Nanobody replacements at a site on elongation factor Ts

A loop histidine, with a tyrosine and leucines nearby, marked the site where a nanobody was modelled against bacterial elongation factor Ts. The site also included helical residues and a second loop bearing proline, valine, arginine and glutamate. All structures and binding effects here were computed and would have to be checked by experiment.

Target sequence: MPVSPAAVKELRELTGAGILDCKNALEQANGDLQNAKDILRKRGLAVAAKRAERATAEGLIHSYLHHDGRLGALVEINCESDFVSRTEDFRQLAQDIALHVAATNPRYVSQDEIPDGAEGAPEELCLLLQPFVRDESVTIQDMTNEVIRKTGENVRVRRFARFELGR

Starting nanobody: EVQLVESGGGLVKPGGSLRLSCAASGFYLDFFAMAWFRQAPGKEREFVSKIGFDGNTEYADSVKGRFTISRDNAKNSLYLQMNSLRAEDTAVYYCARIHRGITSQSVIWGQGTLVTVSS

Structure prediction before any mutation:
């Protein structure tokens, strides 16, 4: 069944989840609001969604430079307060993501940024969807969510740049 | 494009030695776990040796003490030194990147190089 805008709005109000997640949950539930709520609850998205809308004006820029000097990356990771930006958990996340960007060469941060008609699977293109190069049991999104859980603040990967000598 | 190209296979007598090479392109191999596998005719592909991104090595029991895995990060290449070769070592040897990576092809395979151990 097509998902009505009114049903999406109601599910958002009840759960605090983002529009896309609510739409997908309603589609999976064939428009059934209660089943869609259960889907979201099982995924654990309601709390993360509320935090995801919080402004993130603080953070840090972290770098990785490969030992041969021929490959490097910069990443900007944001959080809500300067206090969190100084925590070991936040700094370690930034360091890990910079190394990961250098290793895997993602094109975009998130699936939402993929242009129509782009070649490649979202898992190839999007940083947040990639298994971490040092621990493939977690994605970059999973690692970011864990820091959100530990600190109680919204944390987001804003952008990155990668340079490879001669490219 | 990510590629692995093996070389160095050939015919060798029992007790002999060969050194296999695997040239990687499209990625820096020292970010990933790299491995050698082999497949004898009519058998399943089996693990031979692995080197982790941290340099730690593992070997199948059947090759311990005879085979040595190594890599040269400057040449972006993986090696397998095979000593004291036996008839049972006859197989096609494959280089692999075994990290799950960013694609459904999280294990990247080379095309293989044939090693024949025969009198």
């Amino acid at each position: 069944m097509p998902v009505s805008p009114a049903a999406v709005k109601e599910l958002r109000e009840l759960t605090g989840a983002g529009i896309l997640d609510c739409k997908n949950a309603l589609e999976q539930a064939n428009g059934d609001l209660q089943n869609a709520k259960d889907i979201l609850r099982k995924r654990g998205l309601a709390v993360a969604a509320k935090r995801a809308e919080r402004a993130t004006a603080e953070g840090l820029i972290h770098s990785y430079l490969h030992h041969d000097g021929r490959l490097g990356a910069l990443v900007e990771i944001n959080c809500e307060s300067d206090f969190v930006s100084r925590t070991e958990d936040f700094r370690q996340l930034a360091q890990d993501i910079a190394l990961h960007v250098a290793a895997t060469n993602p094109r975009y941060v998130s699936q939402d940024e993929i242009p129509d008609g782009a070649e490649g699977a979202p898992e190839e293109l999007c940083l947040l969807l990639q298994p971490f190069v040092r621990d493939e049991s977690v994605t970059i999104q999973d690692m970011t969510n864990e820091v959100i859980r530990k600190t109680g603040e919204n944390v987001r990967v804003r952008r990155f740049a990668r340079f490879e000598l001669g490219r | 494009e990510v590629q692995l190209v093996e070389s160095g296979g050939g015919l060798v007598k029992p007790g002999g030695s060969l050194r296999l090479s695997c040239a990687a392109s499209g990625f820096y191999l020292d970010f990933f776990a790299m491995a050698w596998f082999r497949q004898a005719p009519g058998k399943e592909r089996e693990f031979v040796s692995k080197i982790g991104f941290d340099g730690n090595t593992e070997y199948a029991d059947s090759v311990k003490g005879r085979f040595t895995i190594s890599r040269d990060n400057a040449k972006n290449s993986l090696y397998l030194q095979m000593n004291s070769l036996r008839a049972e070592d006859t197989a096609v040897y494959y280089c692999a990147r075994i990290h799950r990576g960013i694609t459904s092809q999280s294990v990247i395979w080379g095309q293989g190089t044939l090693v024949t151990v025969s009198s």

Numbering ran sequentially along each chain, without an antibody scheme. In the binder's CDR1, Tyr28, Asp30 and Phe31 surrounded the target's His66, while Phe32 met Val133. Phe53 in CDR2 lay against target Arg134, and His99 and Arg100 in CDR3 against target Glu136.

Trial 1, p.Asp30Pro, was predicted to weaken binding greatly. The binder's aspartate had hydrogen-bonded to target His66 and His67, and the variant could not be placed reliably. Proline lacks those acceptors and may also have distorted CDR1.

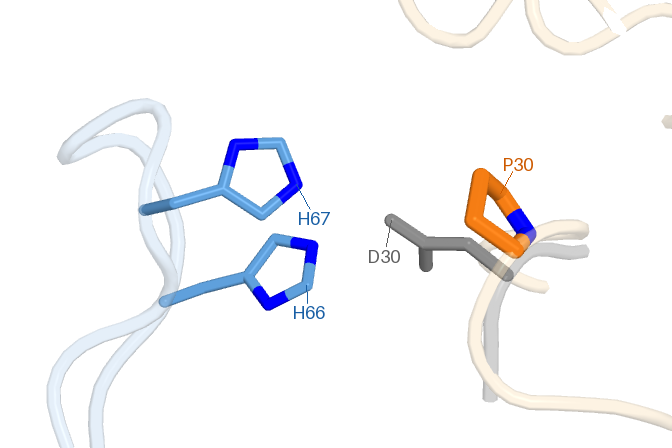
The p.Asp30Pro replacement overlaid on the earlier pose, with the old side chain gray, the new one orange, and target His66 and His67 blue. Throughout, dashed lines are the polar contacts of just the one model drawn; the text follows the consensus of the predictions, so the two can differ.

In trial 2, p.Gly101Leu raised predicted affinity and became the current lead. The CDR3 glycine had only grazed target Pro131, whereas leucine rested against Thr104. The added nonpolar surface apparently outweighed a lost backbone hydrogen bond from binder Phe31 to target Arg134.

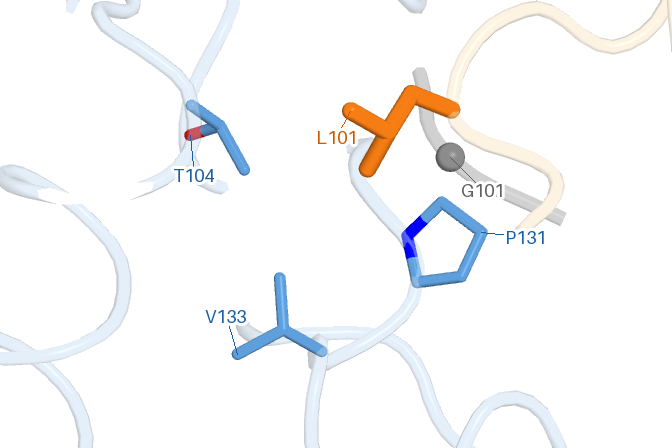
The p.Gly101Leu replacement beside target Thr104, Pro131 and Val133.

With p.Phe53Asp + p.Arg100His in trial 3, predicted affinity fell sharply. Binder Phe53 had leaned on target Arg134, and the Arg100 backbone had bonded to target Glu136. No dependable complex emerged, so the possible charge pairing of aspartate with Arg134 seemingly did not compensate.

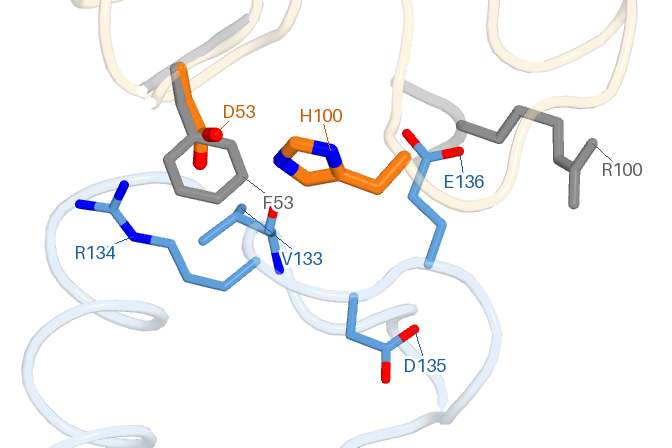
An overlay of p.Phe53Asp + p.Arg100His near target Arg134 and Glu136.

Trial 4, p.Phe53Trp + p.Thr103Ser, was predicted to strengthen binding, and both replacements were kept. Tryptophan preserved the contact with target Arg134, offering a broader ring of the kind that suits arginine. In CDR3, serine hydrogen-bonded to target Glu123, where threonine had had no consistent partner. Either could have supplied the gain, which came although binder His99 and Ile102 lost packing against target Pro131 and Glu124, respectively.

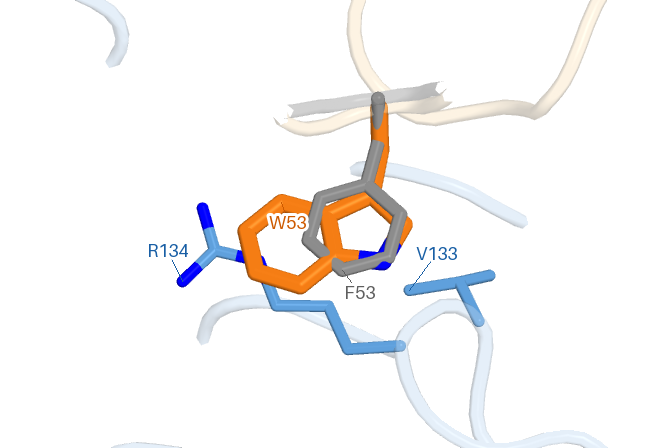
The p.Phe53Trp replacement with target Val133 and Arg134.

Trial 5 combined p.Phe31Arg + p.Ile98Leu, and predicted affinity dropped steeply. Binder Phe31 had nestled among target Tyr64, His66, Leu71, Leu99, Ala102 and Ala103, while Ile98 hardly reached Glu136. A charge in that largely hydrophobic pocket was the likelier reason the variant had no convincing placement.

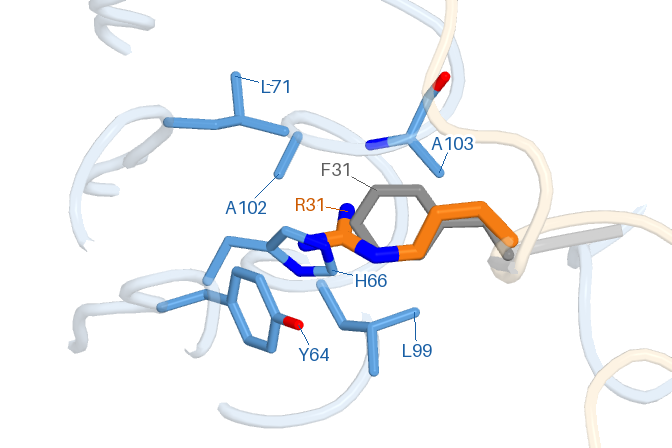
An overlay of p.Phe31Arg among target Tyr64, His66, Leu71, Leu99, Ala102 and Ala103.

In trial 6, p.Leu101Phe left predicted affinity essentially unchanged and was not adopted. In the current lead, the leucine lay against target Glu124. The ring reached Glu123 as well, but extra hydrophobic surface probably had little to offer these acidic residues.

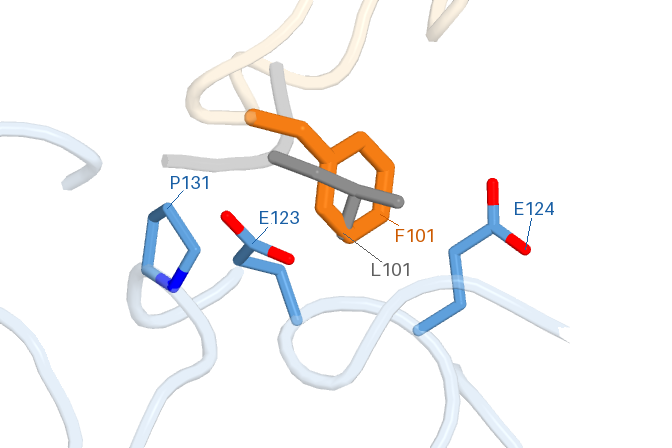
The p.Leu101Phe replacement near target Glu123, Glu124 and Pro131.

Trial 7, p.Asp30Leu + p.Arg100Tyr, was predicted to weaken binding substantially. Leucine touched target His66 but could not hydrogen-bond to it or His67, and binder Phe31 lost contact with target His66 and Ala102. Tyrosine packed against target Glu136, which arginine had only brushed, so the damage more plausibly lay in CDR1.

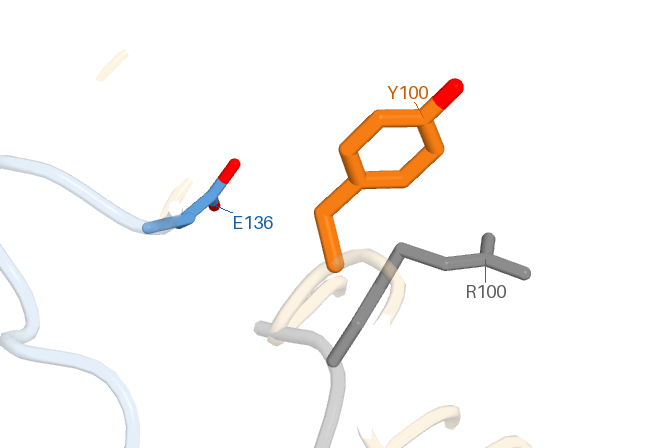
The p.Arg100Tyr replacement beside target Glu136.

After p.Trp53Ser + p.Ser104Gly in trial 8, predicted affinity fell far, and the binding geometry was uncertain. Binder Ser104 had scarcely met target Glu124, making removal of the ring against target Arg134 the more obvious suspect.

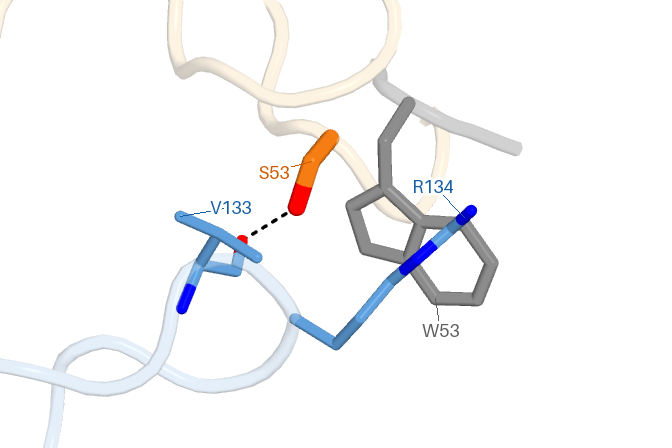
The p.Trp53Ser replacement with target Val133 and Arg134.

Trial 9, p.Phe32Asn + p.Ser103Asn, lowered predicted affinity markedly. Binder Phe32 had lightly touched target Ala103 and Val133, and binder Ser103 had bonded to target Glu123. Without a trustworthy model of the variant complex, the lost ring and the longer polar side chain both remained possible causes.

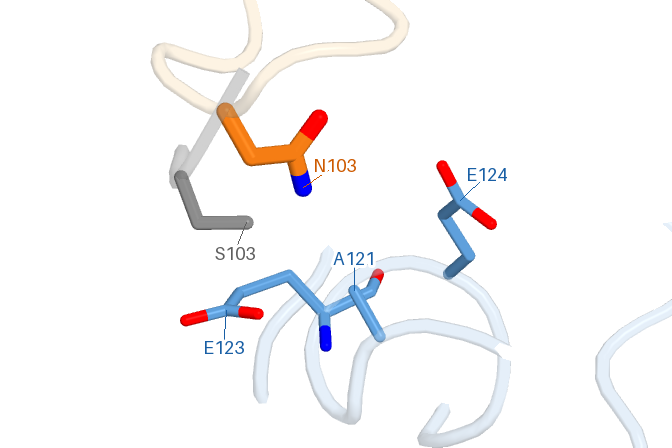
An overlay of p.Ser103Asn near target Ala121, Glu123 and Glu124.

In trial 10, p.Asp30Tyr + p.Trp53Ser was predicted to weaken binding. Tyrosine traded the hydrogen bonds to target His66 and His67 for packing on His66, while serine gave up Arg134 and merely skimmed Val133. The contacts did not explain why this pair suffered less than that of trial 8.

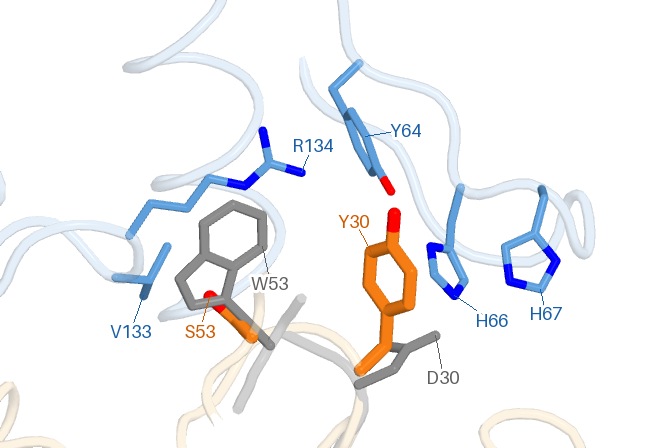
The p.Asp30Tyr + p.Trp53Ser replacements with target His66, His67, Val133 and Arg134.

Trial 11 introduced p.Trp53Tyr + p.His99Asn, and predicted affinity fell. Tyrosine still met target Arg134. Asparagine kept contact with target Glu136 but lost the histidine's packing on Val133 and its hydrogen bond to the Pro131 backbone. Those losses may have outweighed a new bond from binder Tyr28 to target Glu164.

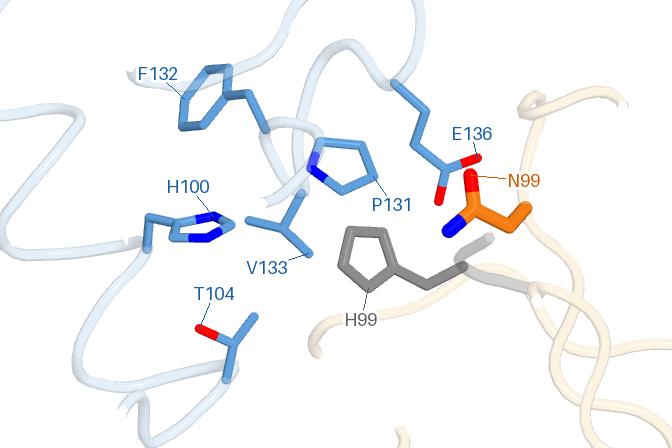
The p.His99Asn replacement near target Pro131, Val133 and Glu136.

For trial 12, p.Phe32Arg + p.Leu101Ile, the prediction was much weaker binding. No reliable arrangement was found. Arginine may have been ill suited to nonpolar target Ala103 and Val133, although isoleucine's branching could also have disturbed the contact with Glu124.

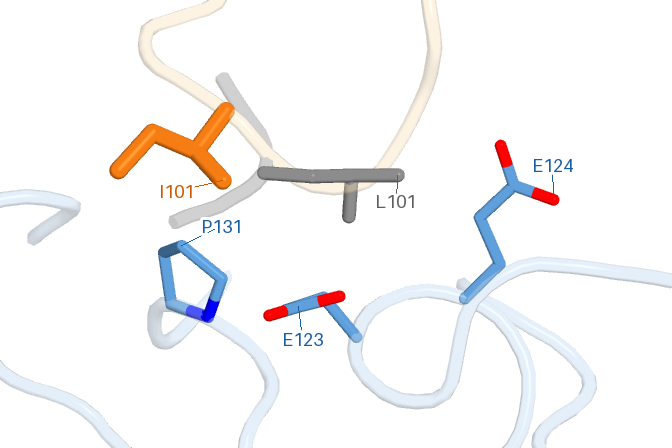
The p.Leu101Ile replacement beside target Glu123, Glu124 and Pro131.

Trial 13, p.Trp53Gln + p.Leu101Tyr, brought a large fall in predicted affinity. The original residues had packed against target Arg134 and Glu124, respectively, and the variant's position was unresolved. Since binder position 101 had tolerated a ring in trial 6, losing tryptophan seemed the likelier cause.

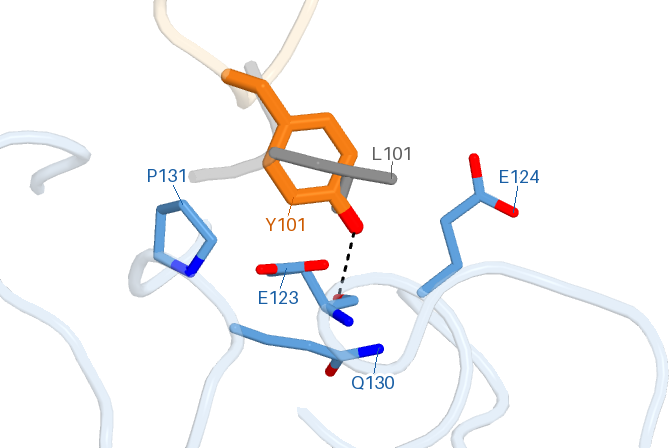
The p.Leu101Tyr replacement with target Glu123, Glu124, Gln130 and Pro131.

In trial 14, p.His99Trp + p.Ser106Gln was predicted to strengthen binding greatly and became the current lead. Tryptophan retained the bond to the target's Pro131 backbone and the packing on Val133 and Glu136. It added packing against Thr104, Gln130 and Pro131, and its own backbone bonded to Glu136. Binder Leu101 also reached target Glu123. Neither residue at binder position 106 made lasting contact, so the larger ring probably mattered more, though it was not tested alone.

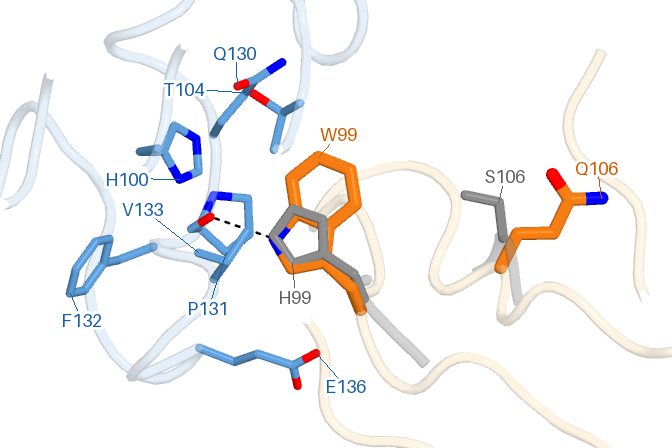
The p.His99Trp + p.Ser106Gln replacements with target Thr104, Gln130, Pro131, Val133 and Glu136.

With p.Ile98Leu + p.Trp99Tyr in trial 15, predicted affinity rose, and both were carried forward. Tyrosine kept most of tryptophan's contacts, including the bond to target Pro131, but lost Gln130 and the backbone bond to Glu136. Binder Leu98 remained marginal to the interface, while Ile102 gained packing on target Pro131. CDR3 may have settled more comfortably, but the contacts alone did not account for the rise.

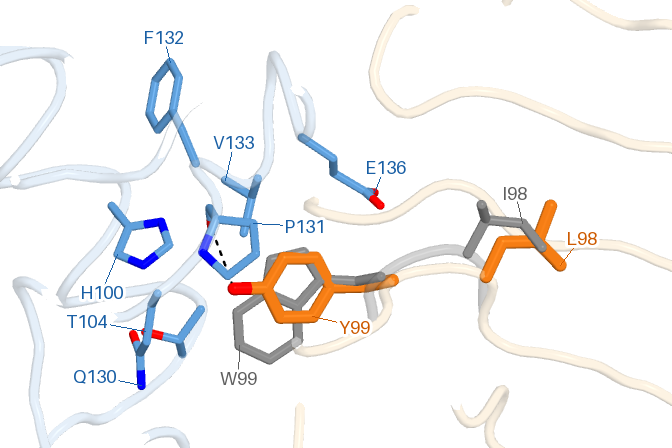
The p.Ile98Leu + p.Trp99Tyr replacements near target Thr104, Pro131, Val133 and Glu136.

Trial 16, p.Ser104Gly + p.Val107Ile, made no appreciable difference to predicted affinity, and the current lead stood. Both CDR3 positions had little or no target contact before or after. Changes elsewhere perhaps cancelled out: binder Arg100 gained a backbone bond to target Glu136, for example, while Tyr28 lost its bond to target Glu164.

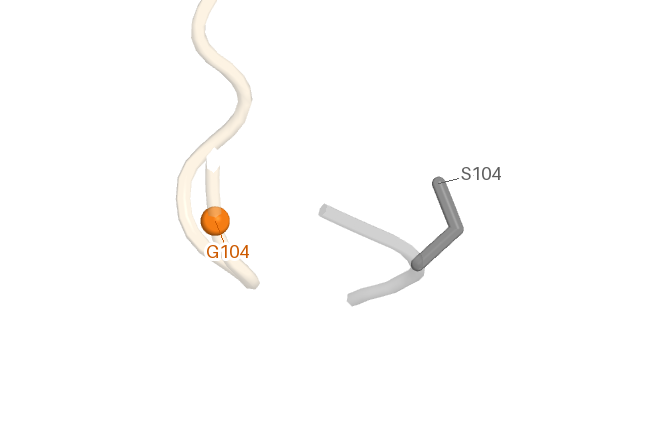
The p.Ser104Gly replacement, with the old binder laid onto the new pose.

In trial 17, p.Tyr28Leu + p.Asp30Ser was predicted to weaken binding severely. Leucine still packed against target His66 and Leu71 but could not bond to Glu164. Serine lost the bonds to target His66 and His67, and binder Phe31 slipped away from His66. Packing alone apparently could not replace CDR1's polar contacts.

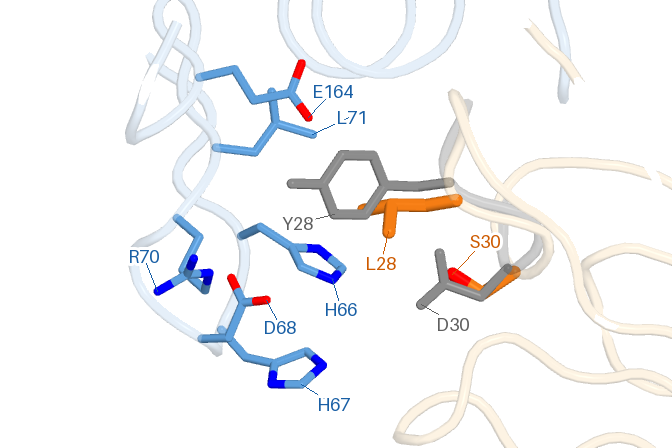
The p.Tyr28Leu + p.Asp30Ser replacements with target His66, His67, Leu71 and Glu164.

The best design overall came from trial 15, with predicted affinity far above the start. It carried p.Phe53Trp + p.Ile98Leu + p.His99Tyr + p.Gly101Leu + p.Thr103Ser + p.Ser106Gln, and its interface was modelled with confidence.

Final nanobody: EVQLVESGGGLVKPGGSLRLSCAASGFYLDFFAMAWFRQAPGKEREFVSKIGWDGNTEYADSVKGRFTISRDNAKNSLYLQMNSLRAEDTAVYYCARLYRLISSQQVIWGQGTLVTVSS

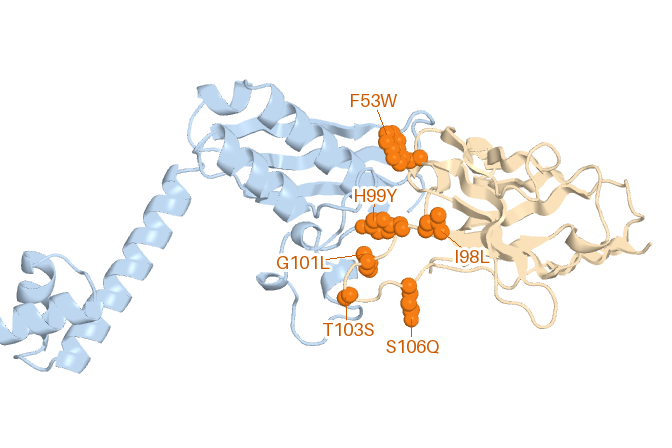
The final complex, with the target pale blue, the binder pale orange and side chains that differ from the start as orange spheres.

In CDR1, the predictions favored keeping Phe31 in the target's hydrophobic pocket, Asp30 bonded to target His66 and His67, Tyr28 reaching target Glu164, and Phe32 beside target Ala103 and Val133. Elsewhere they favored an aromatic residue at binder position 53 against target Arg134, and a large ring able to donate a hydrogen bond at position 99 against the target's Pro131 loop, roles filled by tryptophan and tyrosine in the best design. Leucine or phenylalanine suited binder position 101, and a small hydroxyl side chain at 103 suited target Glu123.

The predictions disfavored variants that replaced binder Asp30, put charged or polar residues at 31 or 32, or removed the ring at 53 or 99. Most of that evidence came from paired replacements, so the individual preferences remained inferences.